A nanobody against a Planctomycetota phosphohistidine phosphatase

The target is a phosphohistidine phosphatase from Planctomycetota, or possibly one domain of it.

Target sequence: MELFVIRHAKAADRDPEQWPDDSLRPLTREGAREFERVARRVGKWRPGVDMVLSSGWLRAWDTARILQAHAGWPKPARTKLLEGSDAGSVAAIAAFIAEQPVVARIAIVGHEPVLGHLVSALVSSNSGLRLDLRKGSVAWLRGAPGAMELCGLLVPAMLRTR

Starting nanobody: QVQLVESGGGVVQAGGSLRLSCAASGSLSDLDMAAWYRQAPGNVRRLVAAIFSEDGTTNYEDSVRGRFTISRDNAENTVSLQMNSLKPEDTAIYYCNVFYLYSSSSPILSSWGQGTQVTVSS

The site spans helices bearing Arg41, Lys44, Trp45 and Met158, strands bearing Trp140, Arg142 and Leu150 to Leu153, and nearby loops. The nanobody meets it with its framework and its variable loops, CDR1 to CDR3. Numbering is sequential along each chain, not by an antibody scheme.

All structures and binding effects here are computed from modelled interfaces, not measured. Each design is built on and compared with the best so far, called the reference. Replaced residues always belong to the binder, and the partners they touch belong to the target.

1. Q: In CDR3, Phe99 packs against Trp45, Gly152 and Leu153, while Tyr102 touches Pro47 and shares a backbone hydrogen bond with Lys44. How do phenylalanine 99 to tryptophan and tyrosine 102 to lysine affect the favourability of binding?
A: It is predicted to go down. Trp99 loses Leu153, and Lys102 finds no steady partner. The larger ring may fit poorly, or lysine may be unwelcome near positive Lys44.

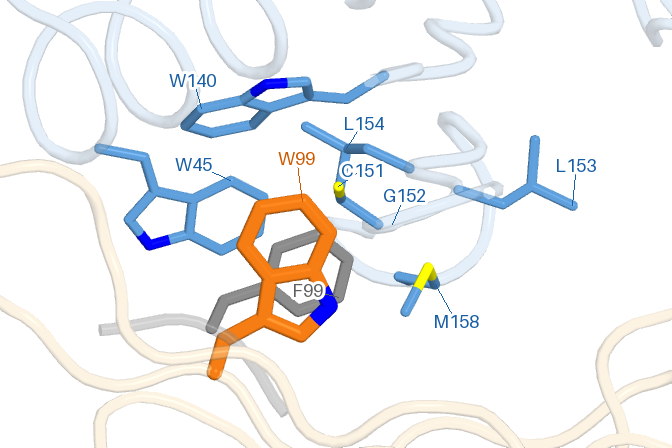
Phenylalanine 99 to tryptophan (old side chain gray, new orange) with target Trp45, Trp140 and Leu153 (blue). In every panel, a dashed line is a polar contact in that particular model; the discussion ignores those that don't recur across predictions.

2. Q: Neighbouring Tyr100 only grazes Trp45, and Tyr102 meets Lys44 and Pro47. Are tyrosine 100 to leucine and tyrosine 102 to tryptophan likely to make the binder stickier?
A: No, it is predicted to be far less sticky. Neither new residue holds a steady contact, although binder Ile108 gains packing on Trp45 and Trp140. These contacts hardly explain so large a drop.

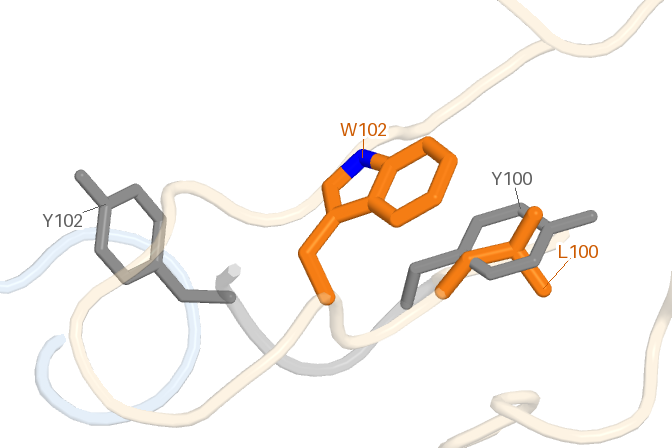
Tyrosine 100 to leucine and tyrosine 102 to tryptophan, binders superimposed, with no target residue close enough to draw.

3. Q: Phe99 still lies against Trp45, Gly152 and Leu153, and Tyr102 against Lys44 and Pro47. What happens to binding with phenylalanine 99 to isoleucine and tyrosine 102 to proline?
A: Predicted binding improves, and this becomes the reference. Ile99 packs on Trp45 and Trp140, while Pro102 just brushes the target. Binder Glu54 gains salt bridges to Arg41 and Lys44, and binder Asp62 to Arg160. A compact branched side chain may suit the tryptophans, and proline may stiffen the loop, but their shares cannot be separated.

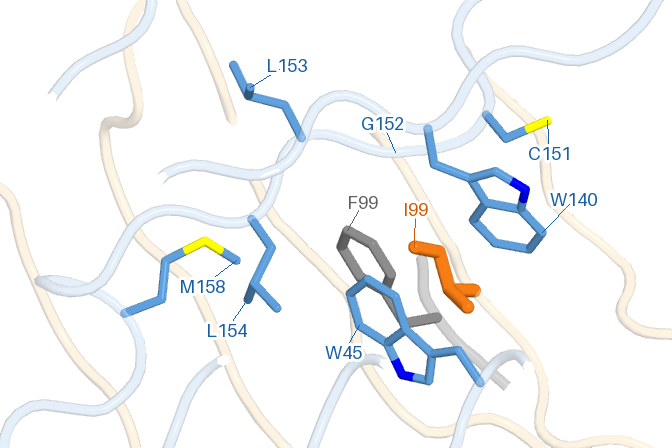
Phenylalanine 99 to isoleucine with target Trp45, Trp140 and Gly152.

4. Q: In CDR1, Asp32 forms salt bridges with Arg41 and Lys44 and a hydrogen bond with Trp45. Ile99 touches Trp45 and Trp140. How do aspartate 32 to glutamate and isoleucine 99 to leucine affect the favourability of binding?
A: It goes down in the model. Glu32 keeps those polar links, but Leu99 loses Trp140, and binder Trp112 loses its hydrogen bond to Cys151. With charge preserved, side-chain length or branching is the likely issue.

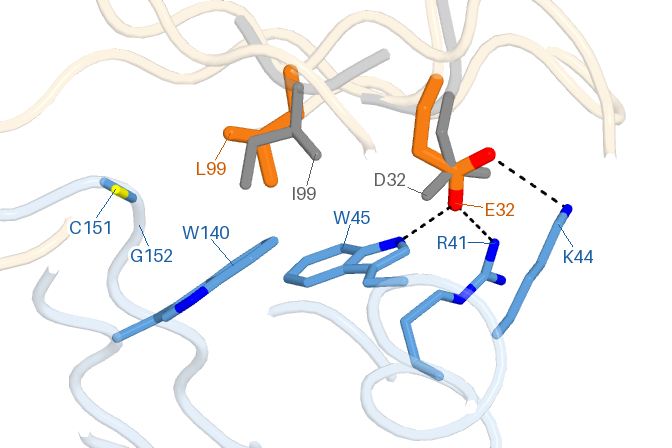
Aspartate 32 to glutamate and isoleucine 99 to leucine with target Arg41, Lys44, Trp45 and Trp140.

5. Q: Asp32 pairs with Arg41 and Lys44, while Ser110 in CDR3 rests on Cys151 and hydrogen-bonds to its backbone. Are aspartate 32 to glutamine and serine 110 to phenylalanine likely to make the binder stickier?
A: No, far less sticky is the prediction. Neutral Gln32 gives up the salt bridges. Phe110 packs on Arg142, Glu149 and Cys151, but neither it nor binder Trp112 keeps a hydrogen bond to Cys151. The added packing apparently cannot repay the polar losses.

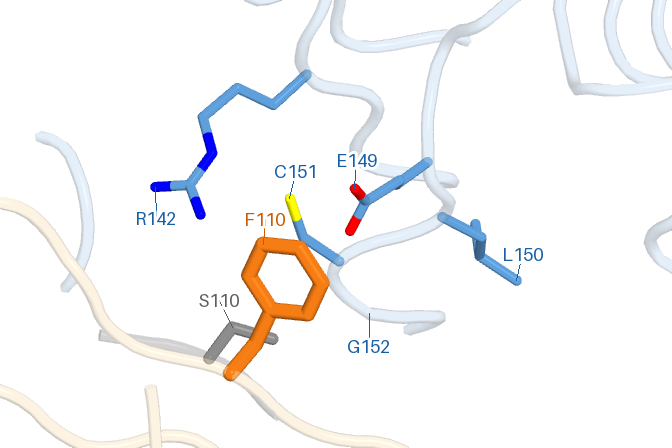
Serine 110 to phenylalanine with target Arg142, Glu149 and Cys151.

6. Q: Neither Ser29 in CDR1 nor Ser106 in CDR3 has a steady partner. What happens to binding with serine 29 to phenylalanine and serine 106 to glycine?
A: Modelled binding improves, making this the reference. Neither new residue touches the target steadily, so contacts do not explain the gain. An effect on loop shape is possible.

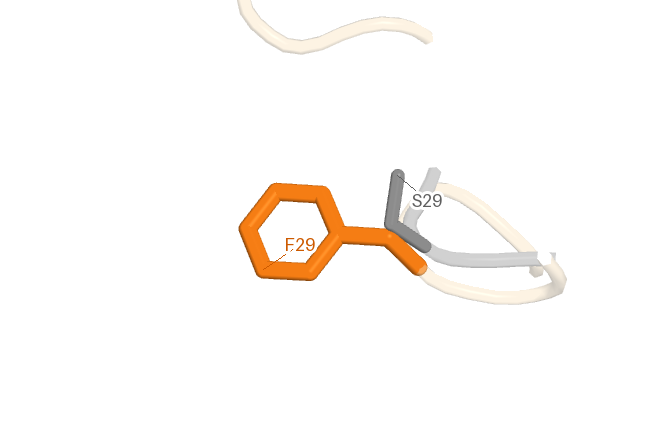
Serine 29 to phenylalanine, with no target residue close enough to draw.

7. Q: Met33 in CDR1 packs on Trp45 and Met158, and Phe52 in CDR2 on Arg41, Met158 and Leu159. How do methionine 33 to glutamine and phenylalanine 52 to proline affect the favourability of binding?
A: The computed favourability falls sharply. Gln33 keeps only Met158, which Pro52 merely skims, and binder Asn59 and Asp62 lose their links to Arg160. A polar amide and a small ring probably cover this greasy patch poorly.

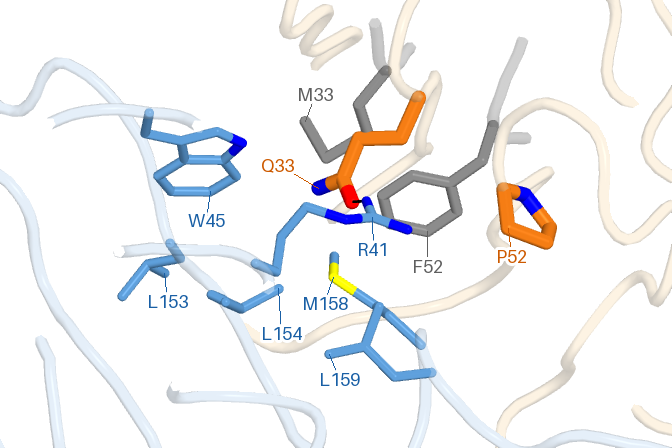
Methionine 33 to glutamine and phenylalanine 52 to proline with target Trp45, Met158 and Leu159.

8. Q: Thr57 in CDR2 has no steady partner, while Asn97 in CDR3 hydrogen-bonds to the Cys151 backbone. Are threonine 57 to aspartate and asparagine 97 to tyrosine likely to make the binder stickier?
A: No, it is expected to be much less sticky. The binder docks differently, with Asp57 forming a salt bridge to Lys75 and Tyr97 hardly touching target Phe96. Tyrosine may be too bulky for asparagine's place against the strand.

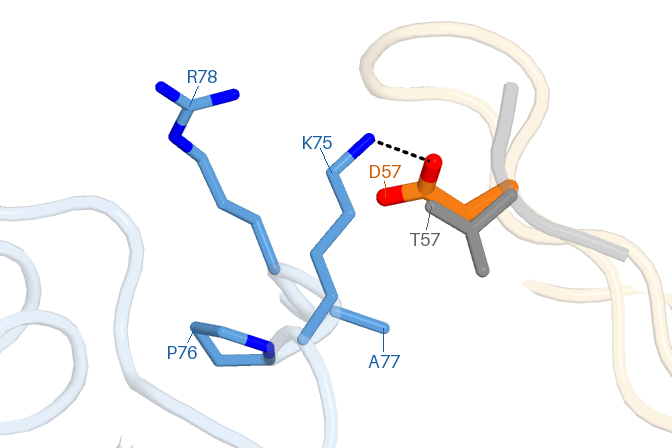
Threonine 57 to aspartate, binders superimposed, with target Lys75 and Ala77.

9. Q: Phe52 covers Arg41, Met158 and Leu159, and Ile108 in CDR3 packs on Trp45 and Trp140. What happens to binding with phenylalanine 52 to isoleucine and isoleucine 108 to phenylalanine?
A: Predicted binding stays about level, and the reference stands. Ile52 touches the same partners only lightly. Phe108 packs on Lys44 and Trp45 and makes a backbone hydrogen bond to target Arg46. Gains and losses may cancel.

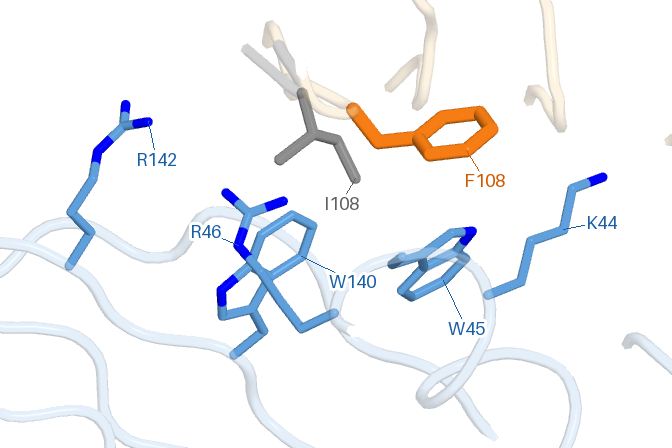
Isoleucine 108 to phenylalanine with target Lys44, Trp45 and Arg46.

10. Q: Thr58 in CDR2 grazes Arg162, and Ser110 hydrogen-bonds to Cys151. How do threonine 58 to serine and serine 110 to leucine affect the favourability of binding?
A: It drops steeply in the prediction. Ser58 has no steady contact, and Leu110, lacking a hydroxyl, loses the hydrogen bond. Binder Leu109 gains Trp140 and Cys151 as Ile108 leaves the tryptophans, suggesting that the loop shifts unfavourably.

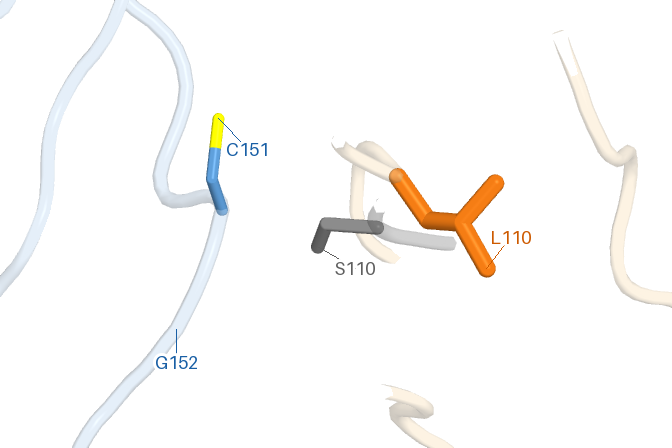
Serine 110 to leucine with target Cys151 and Gly152.

11. Q: Ile99 and Ile108 both pack on Trp45 and Trp140. Are isoleucine 99 to leucine and isoleucine 108 to valine likely to make the binder stickier?
A: No, the model makes it less sticky. The partners are unchanged, so contacts alone give no reason. Leucine's different branching or valine's smaller size may loosen the fit.

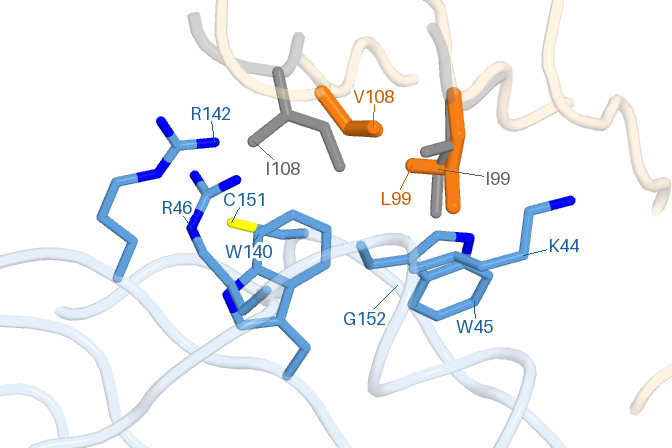
Isoleucine 99 to leucine and isoleucine 108 to valine with target Trp45 and Trp140.

12. Q: In CDR3, Leu101 packs on Lys44 and Trp45, while Leu109 has no steady partner. What happens to binding with leucine 101 to aspartate and leucine 109 to aspartate?
A: Binding is predicted to improve, and this becomes the reference. Asp109 forms a salt bridge with Arg142, while Asp101 makes no steady contact. Binder Ile108 trades Trp140 for a backbone hydrogen bond to target Arg46, and binder Glu54 loses its salt bridges. Added negative charge plausibly suits this positive surface, though neither replacement is tested alone.

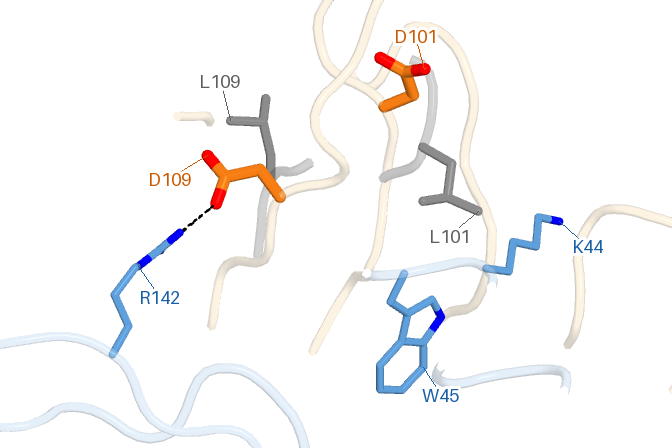
Leucine 101 to aspartate and leucine 109 to aspartate with target Lys44, Trp45 and Arg142.

13. Q: Asp32 holds Arg41, Lys44 and Trp45, while Asn59 in CDR2 hydrogen-bonds to the backbone of Met158 and Arg160. How do aspartate 32 to glutamate and asparagine 59 to leucine affect the favourability of binding?
A: The expected favourability goes far down. Glu32 retains only Lys44. Leu59 packs on Met158 and Leu159, but its side chain cannot hydrogen-bond. Losing polar anchors at both positions is the probable cost.

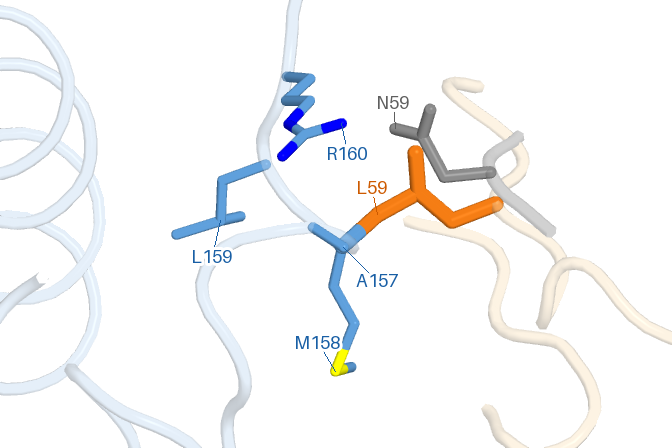
Asparagine 59 to leucine with target Met158, Leu159 and Arg160.

14. Q: Ile108 touches Trp45 and target Arg46, and Ser110 sits on Cys151. Are isoleucine 108 to valine and serine 110 to arginine likely to make the binder stickier?
A: No, it is predicted to be far less sticky, and no reliable docking emerges. New contacts cannot be read, but a long positive side chain near Arg142 could bring both crowding and repulsion.

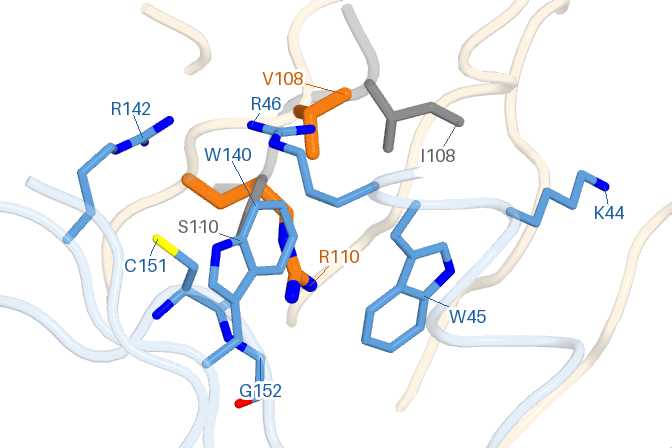
Isoleucine 108 to valine and serine 110 to arginine, laid onto the reference pose, with target Trp45, Arg142 and Cys151.

15. Q: Met33 and Phe52 share Met158, with Met33 also on Trp45 and Phe52 on Arg41 and Leu159. What happens to binding with methionine 33 to asparagine and phenylalanine 52 to tyrosine?
A: Predicted binding deteriorates greatly, and the model cannot place the binder with confidence. Both replacements add polarity at a largely nonpolar patch, a possible but unconfirmed cause.

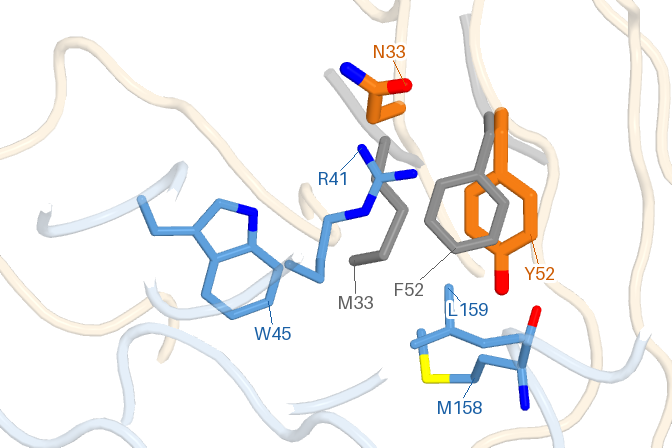
Methionine 33 to asparagine and phenylalanine 52 to tyrosine, laid onto the reference pose, with target Trp45 and Met158.

16. Q: Phe52 spans Arg41, Met158 and Leu159, and Ser110 hydrogen-bonds to Cys151. How do phenylalanine 52 to leucine and serine 110 to tryptophan affect the favourability of binding?
A: It is computed to go far down. Leu52 keeps only Leu159. Trp110 packs on Trp140, Glu149 and Cys151 without the hydrogen bond. Position 110 seems to suit a small polar residue, though each larger one comes with a second replacement.

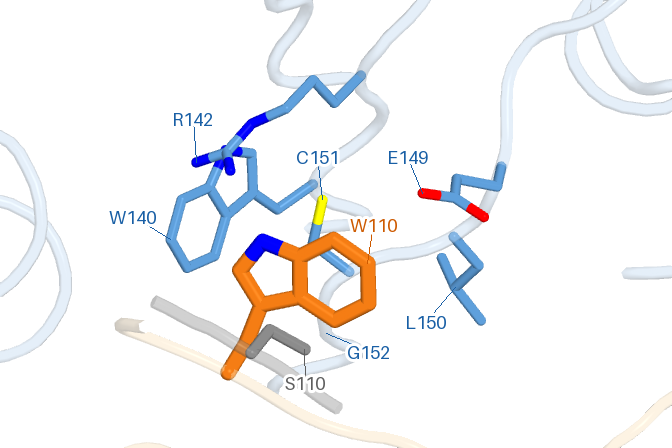
Serine 110 to tryptophan with target Trp140, Glu149 and Cys151.

17. Q: In CDR2, Ala50 and Phe52 both pack on Met158, and Phe52 also on Arg41 and Leu159. Are alanine 50 to leucine and phenylalanine 52 to tryptophan likely to make the binder stickier?
A: No, much less sticky is the prediction. Leu50 stays on Met158, while Trp52 swaps packing there for a hydrogen bond to its backbone and reaches Leu154. Binder Leu47 loses Val155, and binder Asp62 loses Arg160. The added bulk may push the surfaces apart.

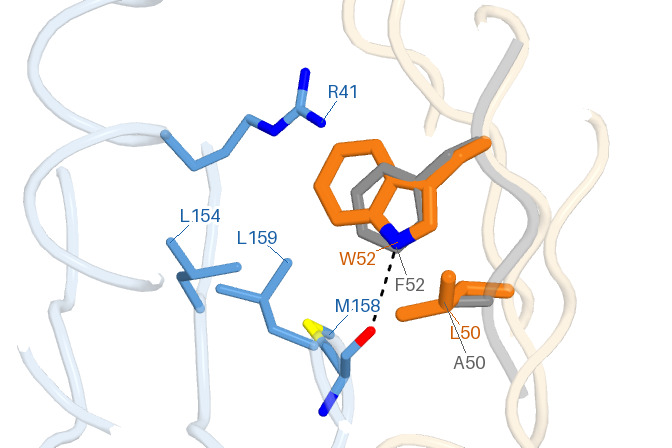
Alanine 50 to leucine and phenylalanine 52 to tryptophan with target Arg41, Leu154, Met158 and Leu159.

Design 12 is the overall best, with a confidently modelled interface and far better predicted binding than the start. It carries binder Phe29, Ile99, Asp101, Pro102, Gly106 and Asp109.

Final sequence: QVQLVESGGGVVQAGGSLRLSCAASGSLFDLDMAAWYRQAPGNVRRLVAAIFSEDGTTNYEDSVRGRFTISRDNAENTVSLQMNSLKPEDTAIYYCNVIYDPSSSGPIDSSWGQGTQVTVSS

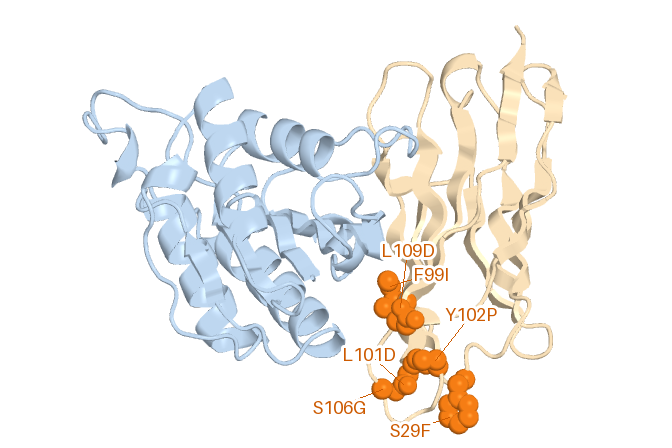
The final complex, target pale blue and binder pale orange, with side chains that differ from the start as orange spheres.

What does this target want? The predictions favour acidic residues facing its positive ones: binder Asp32 at Arg41 and Lys44, Asp109 at Arg142, and framework Glu61 and Asp62 at Arg134 and Arg160. They favour moderately sized nonpolar side chains over Trp45, Trp140 and Met158, supplied by binder Met33, Phe52, Ile99 and Ile108, with a small Ala50 alongside. They also favour hydrogen bonds to the target backbone from compact polar Asn59, Asn97 and Ser110, supported by framework Tyr37, Gln39 and Trp112.

Because replacements come in pairs, individual blame remains an inference. Still, the predictions argue against lengthening or neutralising binder Asp32, making position 33 polar, putting leucine at 99, enlarging 50 and 52 together, or trading the hydrogen bonds at 59, 97 and 110 for bulk or grease.